Q: The target is a YCII-related domain-containing protein from Bacillota.

Target sequence: MLEKKHFALKAIPPRPTFQQDMTEDEREIMLRHFAYWTEQLRKGTVHVFGPVFDPSGGYGLAIIEVDSADQVQSMIANDPAVISGLLMEEFYPMRAILPERV

Starting minibinder: SEELIKIAEELIDFAEKLAKKKGNKKALKTVKLFKKILKMIRNGDKFNEKDFEYSKYLKDLNQKEQLEFLIGLIQYYLSFYPDKEVKEFLAKFN

Structure prediction before any mutation:
């Protein structure tokens, strides 16, 4: 059995003020984006995801567990927020230290 | 799951009042979507991918999971309103 790999995904908003001035059209896209990543969480390919509220305007974060970087690229390509052009997403390999499972 | 239905109803009611207060037709369409999903969950209707966009995420979930999905969806939607009254309302559910 191949060892799973971990990636940190950063979703970059279209502007630094996005979390304060999102339009209704943008909210609709973000709603579809949320539903998409919630499904990845349910399937076990994502350990955690959500908005990060940093001082420079925030970003989205997802911690991904899959077999390869190609799978992450596919996940990005199917994200409604990327398809619409609303968000840009980048990812980097990481070494994940996870809690003991029950 | 009656508690989750009440939570979903309260969230939808708030979202509707907010959309009407702002006069936002697109927000009212989103509220209609939330109402449709809740009605289908309460009725035990089956979700088919062809029916609407979120059906594919709901079709393999039990009723409790479907309610949790809907509640999360509505809370996430509302969280992007910067209004103080929205933040105060959402704080009641945490």
């Amino acid at each position: 059995m191949l060892e799973k790999k971990h990636f940190a995904l950063k979703a970059i908003p279209p502007r630094p003020t996005f979390q304060q001035d999102m339009t209704e059209d943008e909210r609709e896209i973000m709603l579809r984006h949320f539903a998409y990543w919630t499904e990845q969480l349910r399937k076990g390919t994502v350990h955690v995801f959500g908005p990060v509220f940093d001082p420079s305007g925030g970003y989205g974060l997802a911690i991904i567990e899959v077999d390869s970087a190609d799978q992450v690229q596919s996940m990005i390509a199917n994200d409604p927020a990327v398809i619409s052009g609303l968000l840009m997403e980048e990812f980097y390999p990481m070494r994940a230290i996870l809690p003991e499972r029950v | 799951s009656e508690e989750l239905i009440k939570i979903a109803e309260e969230l939808i009611d708030f979202a509707e009042k907010l959309a009407k207060k702002k006069g936002n037709k697109k927000a009212l369409k989103t509220v209609k979507l939330f109402k449709k999903i809740l009605k289908m969950i309460r009725n035990g209707d089956k979700f088919n991918e062809k029916d609407f966009e979120y059906s594919k995420y709901l079709k393999d979930l039990n009723q409790k999971e479907q309610l949790e999905f809907l509640i999360g969806l509505i809370q996430y939607y509302l969280s992007f309103y910067p209004d103080k009254e929205v933040k105060e309302f959402l704080a009641k559910f945490n």

A: Everything said here about structures and binding comes from computational prediction, not measurement.

Q: The first candidate is F69A. Binder Phe69, in helix 4, rests against target Ala35. Does the substitution help, hurt, or change nothing?

A: It is predicted to hurt, so the starting design remains the incumbent, the best so far. Ala69 only grazes target Arg42, and contacts shift elsewhere. Alanine is probably too small to fill the space against the target helix.

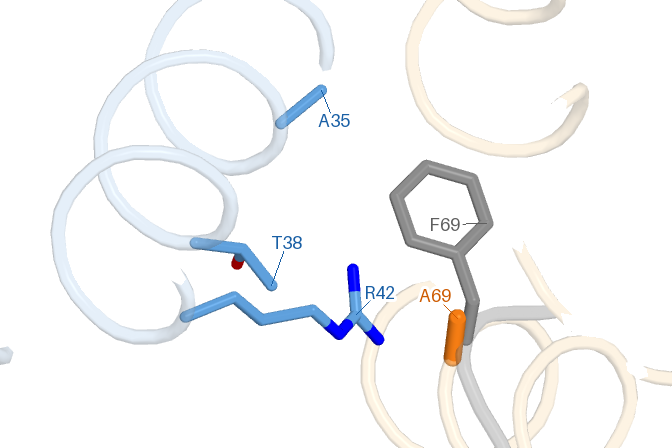
F69A, with the old side chain in gray, the new one in orange, and target Ala35, Thr38 and Arg42 in blue. These views use one predicted model apiece and draw its polar contacts as dashes; the description keeps to bonds found in a majority of the models.

Q: Binder Leu73, in helix 4, touches target Leu31 and Phe34. True or false: L73M would cost some binding.

A: False; it gains predicted binding and becomes the incumbent. Met73 meets the same residues, and binder Leu61 now reaches target Arg42. Flexible methionine may fit this hydrophobic patch better than branched leucine.

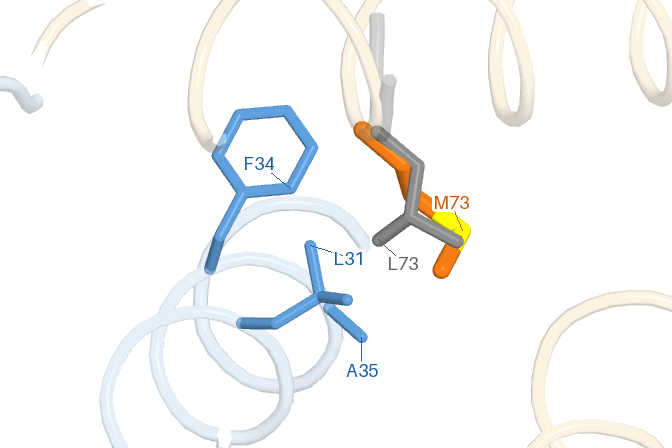
L73M beside target Leu31, Phe34 and Ala35.

Q: Binder Tyr54, in a loop, lies against target Arg32 and Ala35. How does Y54F rate as a modification?

A: Beneficial, most likely: predicted binding improves, and Y54F joins L73M in the incumbent. Phe54 keeps those contacts and adds target Leu31. Without its hydroxyl, the ring may settle more easily against that nonpolar side chain.

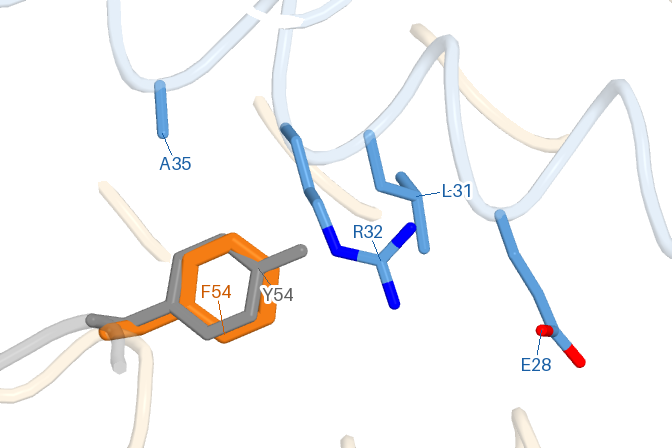
Y54F beside target Glu28, Leu31, Arg32 and Ala35.

Q: Binder Lys26, in helix 2, touches target Glu24 and forms a salt bridge with target Asp25. Give me a call on K26L: keep, cut, or indifferent?

A: Cut; modelled binding worsens. Leu26 still touches Glu24 but loses Asp25, and binder Phe54 parts from target Leu31. This acidic patch probably prefers a positive partner.

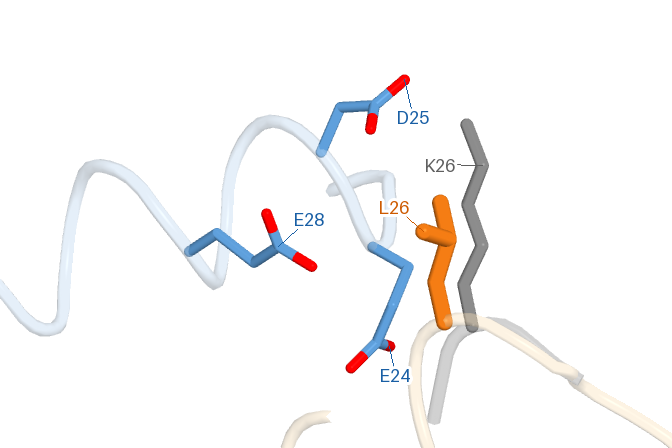
K26L near target Glu24, Asp25 and Glu28.

Q: In the incumbent, binder Phe69 contacts target Ala35 and Thr38. Would F69L strengthen the grip?

A: No, predicted binding stays roughly where it was, and Phe69 stays too. Leu69 retains only Thr38. Given the alanine result, hydrophobic bulk seems to matter more here than an aromatic ring.

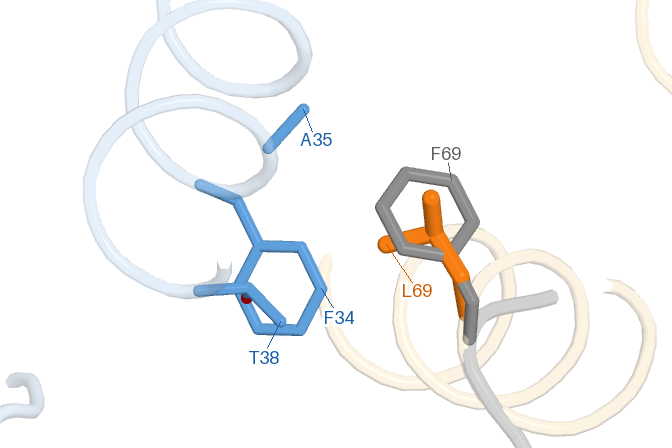
F69L near target Phe34, Ala35 and Thr38.

Q: Binder Phe80, in helix 4, nestles among target Gln19, Met22, Met30 and Pro51, with a backbone hydrogen bond to target Arg27. Rate F80V: helps, hurts, or neutral?

A: Hurts, by the prediction. Val80 touches only Met22 and Arg27, and the hydrogen bond is gone. Short, branched valine probably cannot fill this largely nonpolar site.

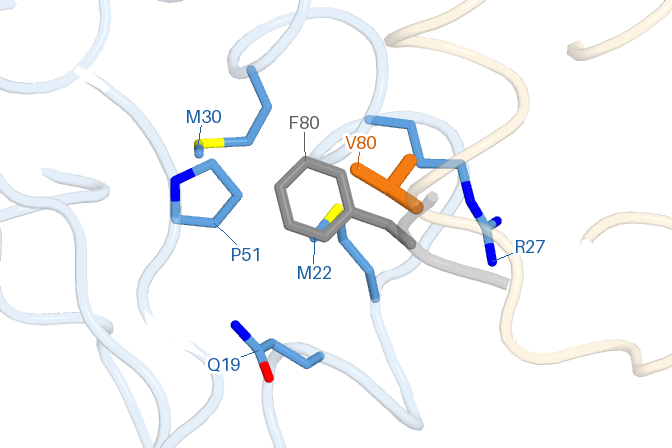
F80V among target Gln19, Met22, Arg27, Met30 and Pro51.

Q: Binder Tyr81, in a loop, hydrogen-bonds to target Glu24 and leans on target Arg27. True or false: Y81V would cost some binding.

A: True, binding is predicted to drop. Val81 scarcely reaches Arg27 and has no hydroxyl to offer Glu24, which likely explains the loss.

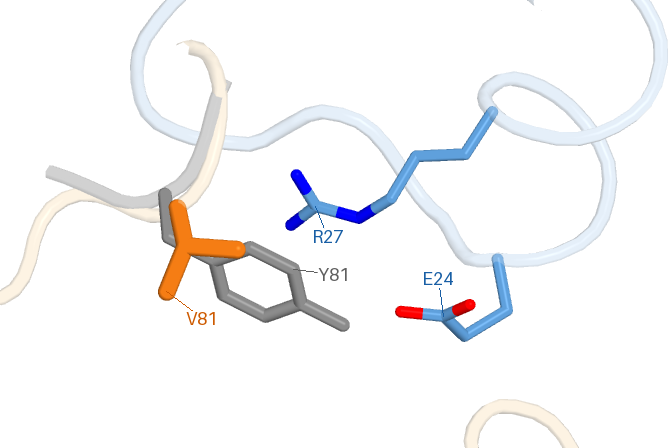
Y81V beside target Glu24 and Arg27.

Q: Binder Leu61, in a loop, touches target Arg42. Rate L61I for its effect on binding.

A: Most likely neutral, as computed, so the incumbent stands. Ile61 also touches Arg42, suggesting that this contact is insensitive to side-chain branching.

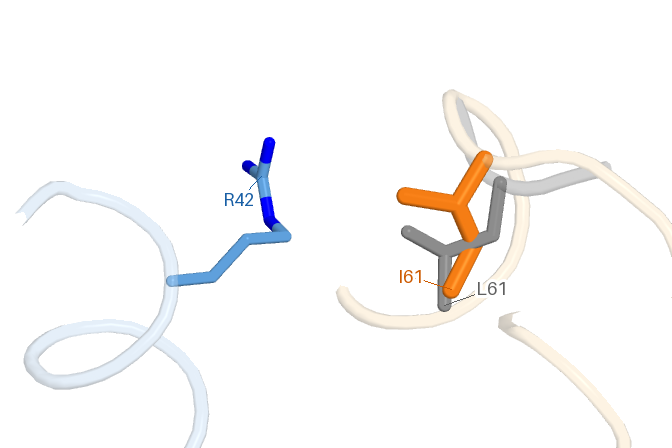
L61I beside target Arg42.

Q: Binder Gly72, in helix 4, just brushes target Phe34. Your call on G72K: keep, cut, or indifferent?

A: Indifferent; predicted binding is flat, so glycine stays. Lys72 lies against Phe34, as binder Phe69 now does, but the added contact brings no evident benefit.

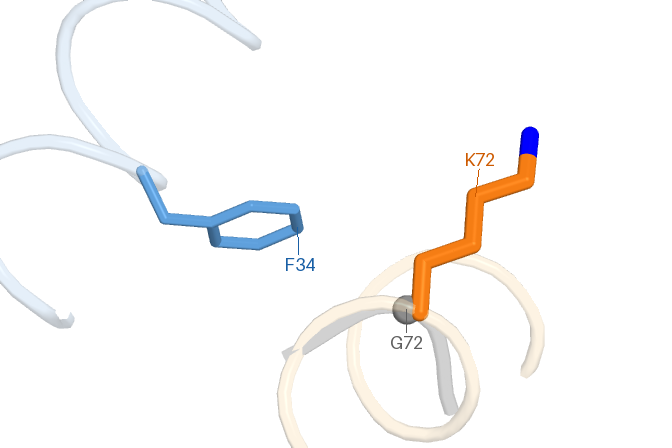
G72K beside target Phe34.

Q: Binder Glu53, in a loop, forms a salt bridge with target Arg32. Would E53R strengthen the binder's hold?

A: No, modelled binding is about the same, and the substitution is left out. Arg53 sits against the like-charged Arg32 but forms a salt bridge with target Glu28. The new attraction may offset the repulsion.

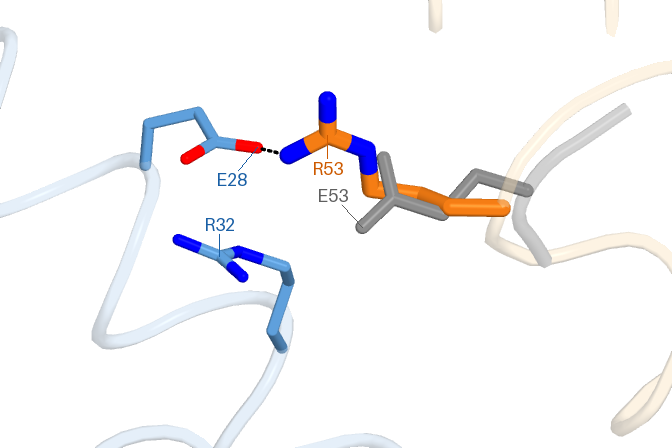
E53R near target Glu28 and Arg32.

Q: Back at binder Leu61, next to target Arg42, does L61Q help, hurt, or make no difference?

A: It is predicted to be neutral, so leucine remains. Gln61 keeps the contact, while binder Tyr57 gains a backbone hydrogen bond with Arg42. Position 61 apparently need not be hydrophobic.

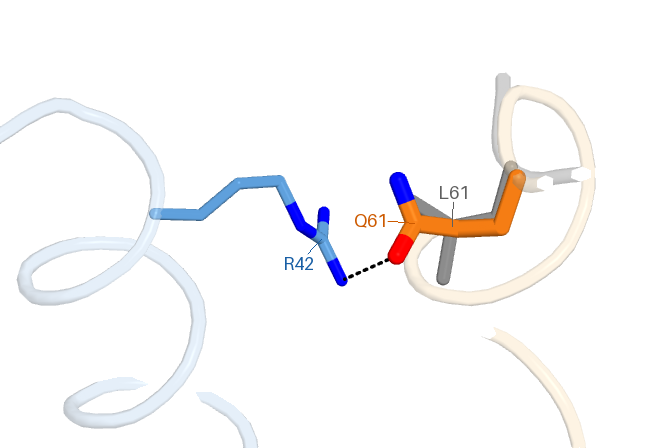
L61Q beside target Arg42.

Q: Binder Tyr76, in helix 4, sits against target Met30, Phe34 and Pro51. True or false: Y76F would give up some binding.

A: False; binding is retained in the prediction, and the incumbent is unchanged. Phe76 meets the same residues, so the ring probably does the work, with little help from the hydroxyl.

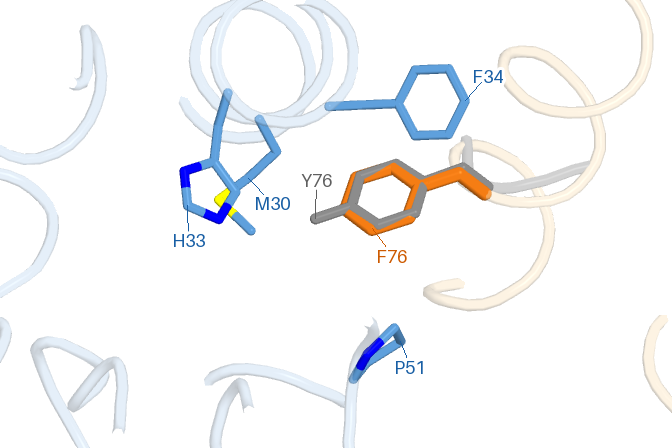
Y76F among target Met30, His33, Phe34 and Pro51.

Q: Binder Tyr77, in helix 4, hydrogen-bonds to target Glu24 and contacts target Arg27 and Leu31. How does Y77L rate?

A: Harmful, most likely, with a large predicted loss. Leu77 keeps only Arg27. Binder Asn24 picks up a hydrogen bond to target Glu24, but binder Ala27, Phe80 and Pro82 lose contacts. Tyrosine seems to suit this spot by offering both a ring to Leu31 and a hydroxyl to Glu24.

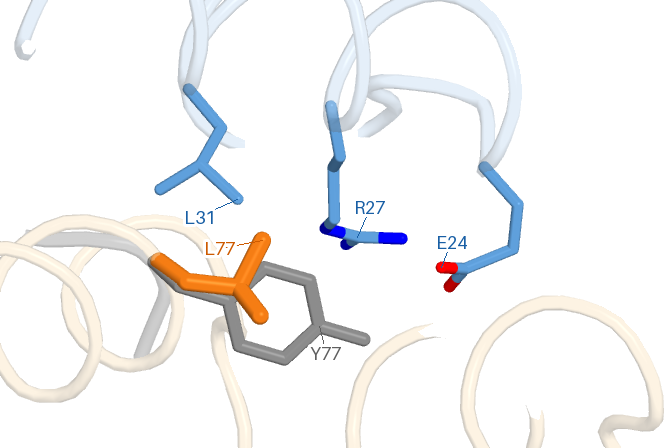
Y77L beside target Glu24, Arg27 and Leu31.

Q: Binder Asn48, in a loop, has no consistent contact with the target. Is N48D a keep, a cut, or indifferent?

A: Indifferent; computed binding is level, and asparagine stays. Asp48 finds no lasting partner either, so its charge is probably too distant to matter.

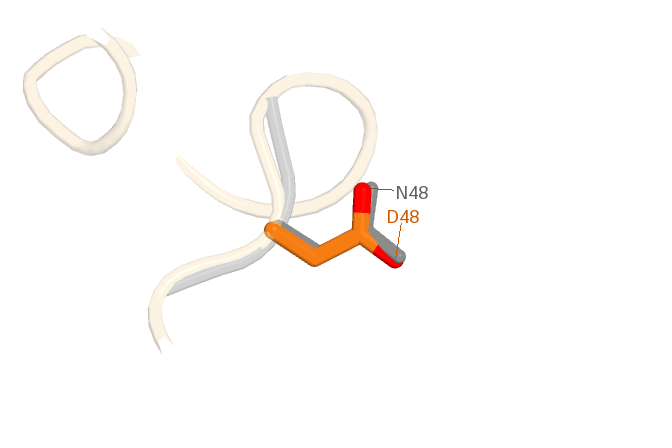
N48D, with no target residue close enough to draw.

Q: Returning to binder Glu53 and its salt bridge with target Arg32, would E53D tighten the grip?

A: No, expected binding hardly moves, and the incumbent holds. Asp53 preserves the salt bridge, so the shorter acid appears to reach far enough.

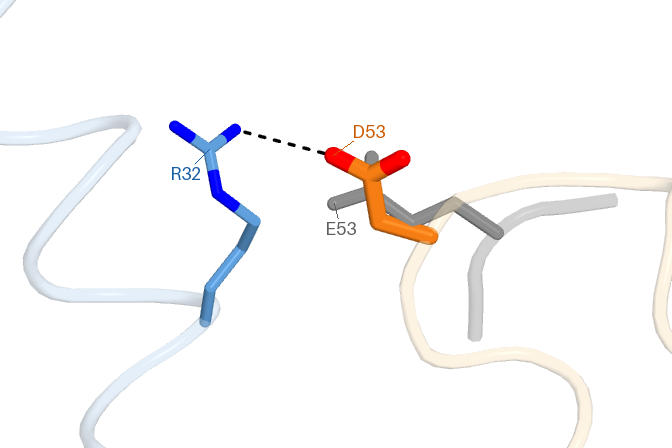
E53D beside target Arg32.

Q: Binder Ile5, in helix 1, makes no lasting target contact. Rate I5F: helps, hurts, or neutral?

A: Neutral in the prediction, so it is not carried forward. Phe5 does not engage the target either, presumably because it lies away from the interface.

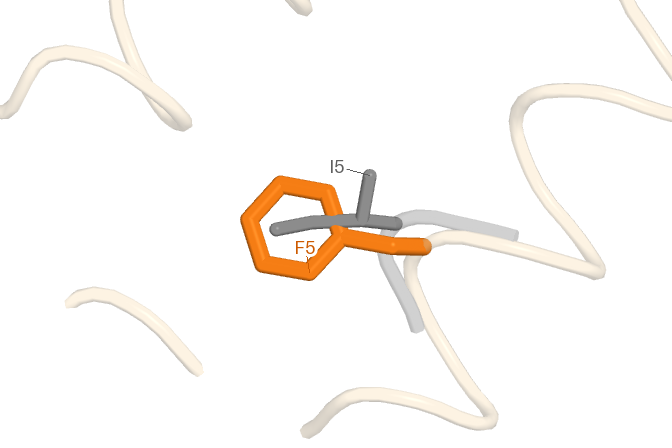
I5F, with no target residue near enough to show.

Q: True or false: E53Q, which removes the charge that binder Glu53 pairs with target Arg32, would cost some binding.

A: False; predicted binding is retained, as is the incumbent. Gln53 touches Arg32 and hydrogen-bonds to it. Together, the candidates at this position suggest that the salt bridge is dispensable.

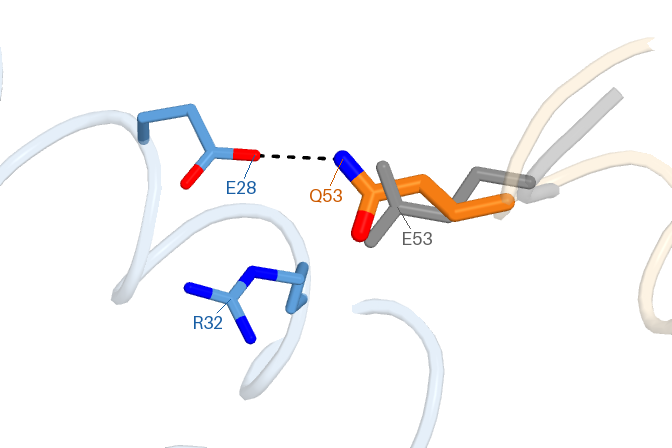
E53Q near target Glu28 and Arg32.

Q: Binder Met73 rests on target Phe34 in the incumbent. Rate M73R as a modification.

A: Harmful, most likely: predicted binding is far worse. The binder can no longer be placed reliably on the target, so there are no new contacts to interpret. One plausible cause is the cost of burying a charge against a hydrophobic patch.

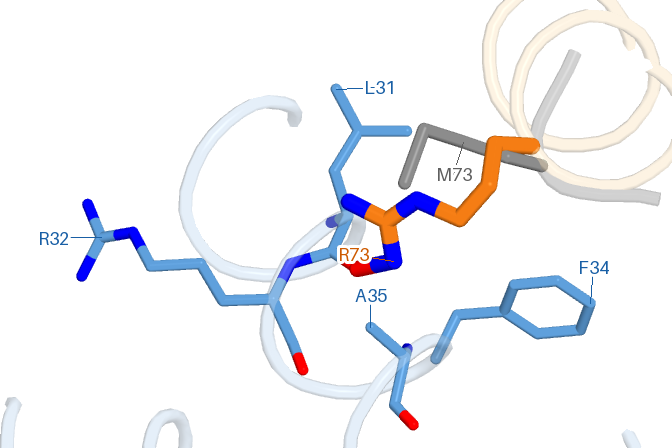
M73R with target Leu31, Arg32, Phe34 and Ala35.

Q: Binder Thr30, in helix 2, only skims target Glu28 and Leu31. What is the call on T30E: keep, cut, or indifferent?

A: Cut; modelled binding worsens sharply. Glu30 forms a salt bridge with target Arg32 but presses against the negatively charged Glu28, and binder Ala27, Phe54 and Phe80 lose contacts. Repulsion and added bulk probably outweigh the new pairing.

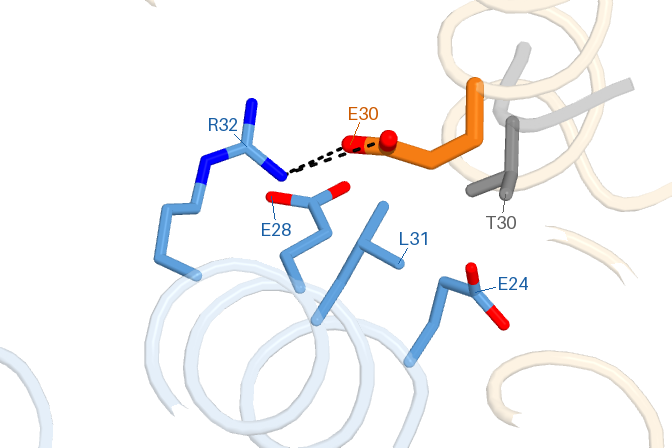
T30E near target Glu24, Glu28, Leu31 and Arg32.

Q: Which design is best overall?

A: The one carrying L73M and Y54F. It is predicted to bind better than the start, and its interface is modelled with confidence.

Final sequence: SEELIKIAEELIDFAEKLAKKKGNKKALKTVKLFKKILKMIRNGDKFNEKDFEFSKYLKDLNQKEQLEFLIGMIQYYLSFYPDKEVKEFLAKFN

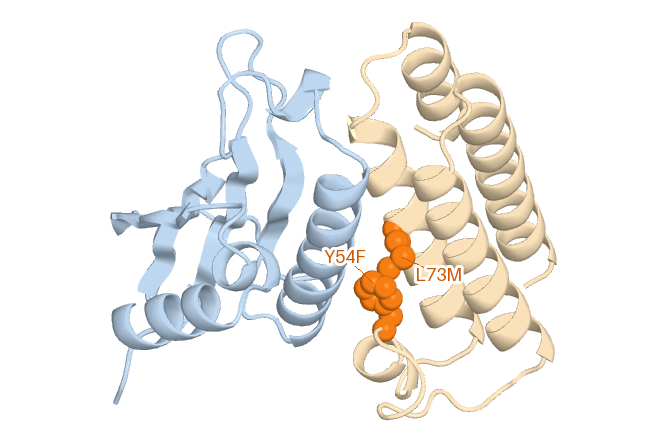
The final complex, with the target in pale blue, the binder in pale orange, and the L73M and Y54F side chains as orange spheres.

Q: What does this target want from a binder?

A: The predictions favor a hydrophobic face, mostly on binder helix 4, against target Met30, Leu31, Phe34 and Ala35. On the binder, that means methionine over leucine at 73, phenylalanine over tyrosine at loop position 54, phenylalanine or leucine at 69, tyrosine or phenylalanine at 76, and a large ring at 80.

Beside that face, they favor polar partners for the target's acidic patch: binder Tyr77 and Tyr81 for target Glu24, and binder Lys26 for target Asp25. Binder positions 53, 61 and 72 tolerate the substitutions tried, as do 5 and 48 away from the interface.

They argue against cutting binder Phe69 down to alanine, putting valine at 80 or 81, or removing the charge at 26. The largest predicted losses come from trading Tyr77 for leucine, placing arginine at 73, and putting glutamate at 30, next to target Glu28.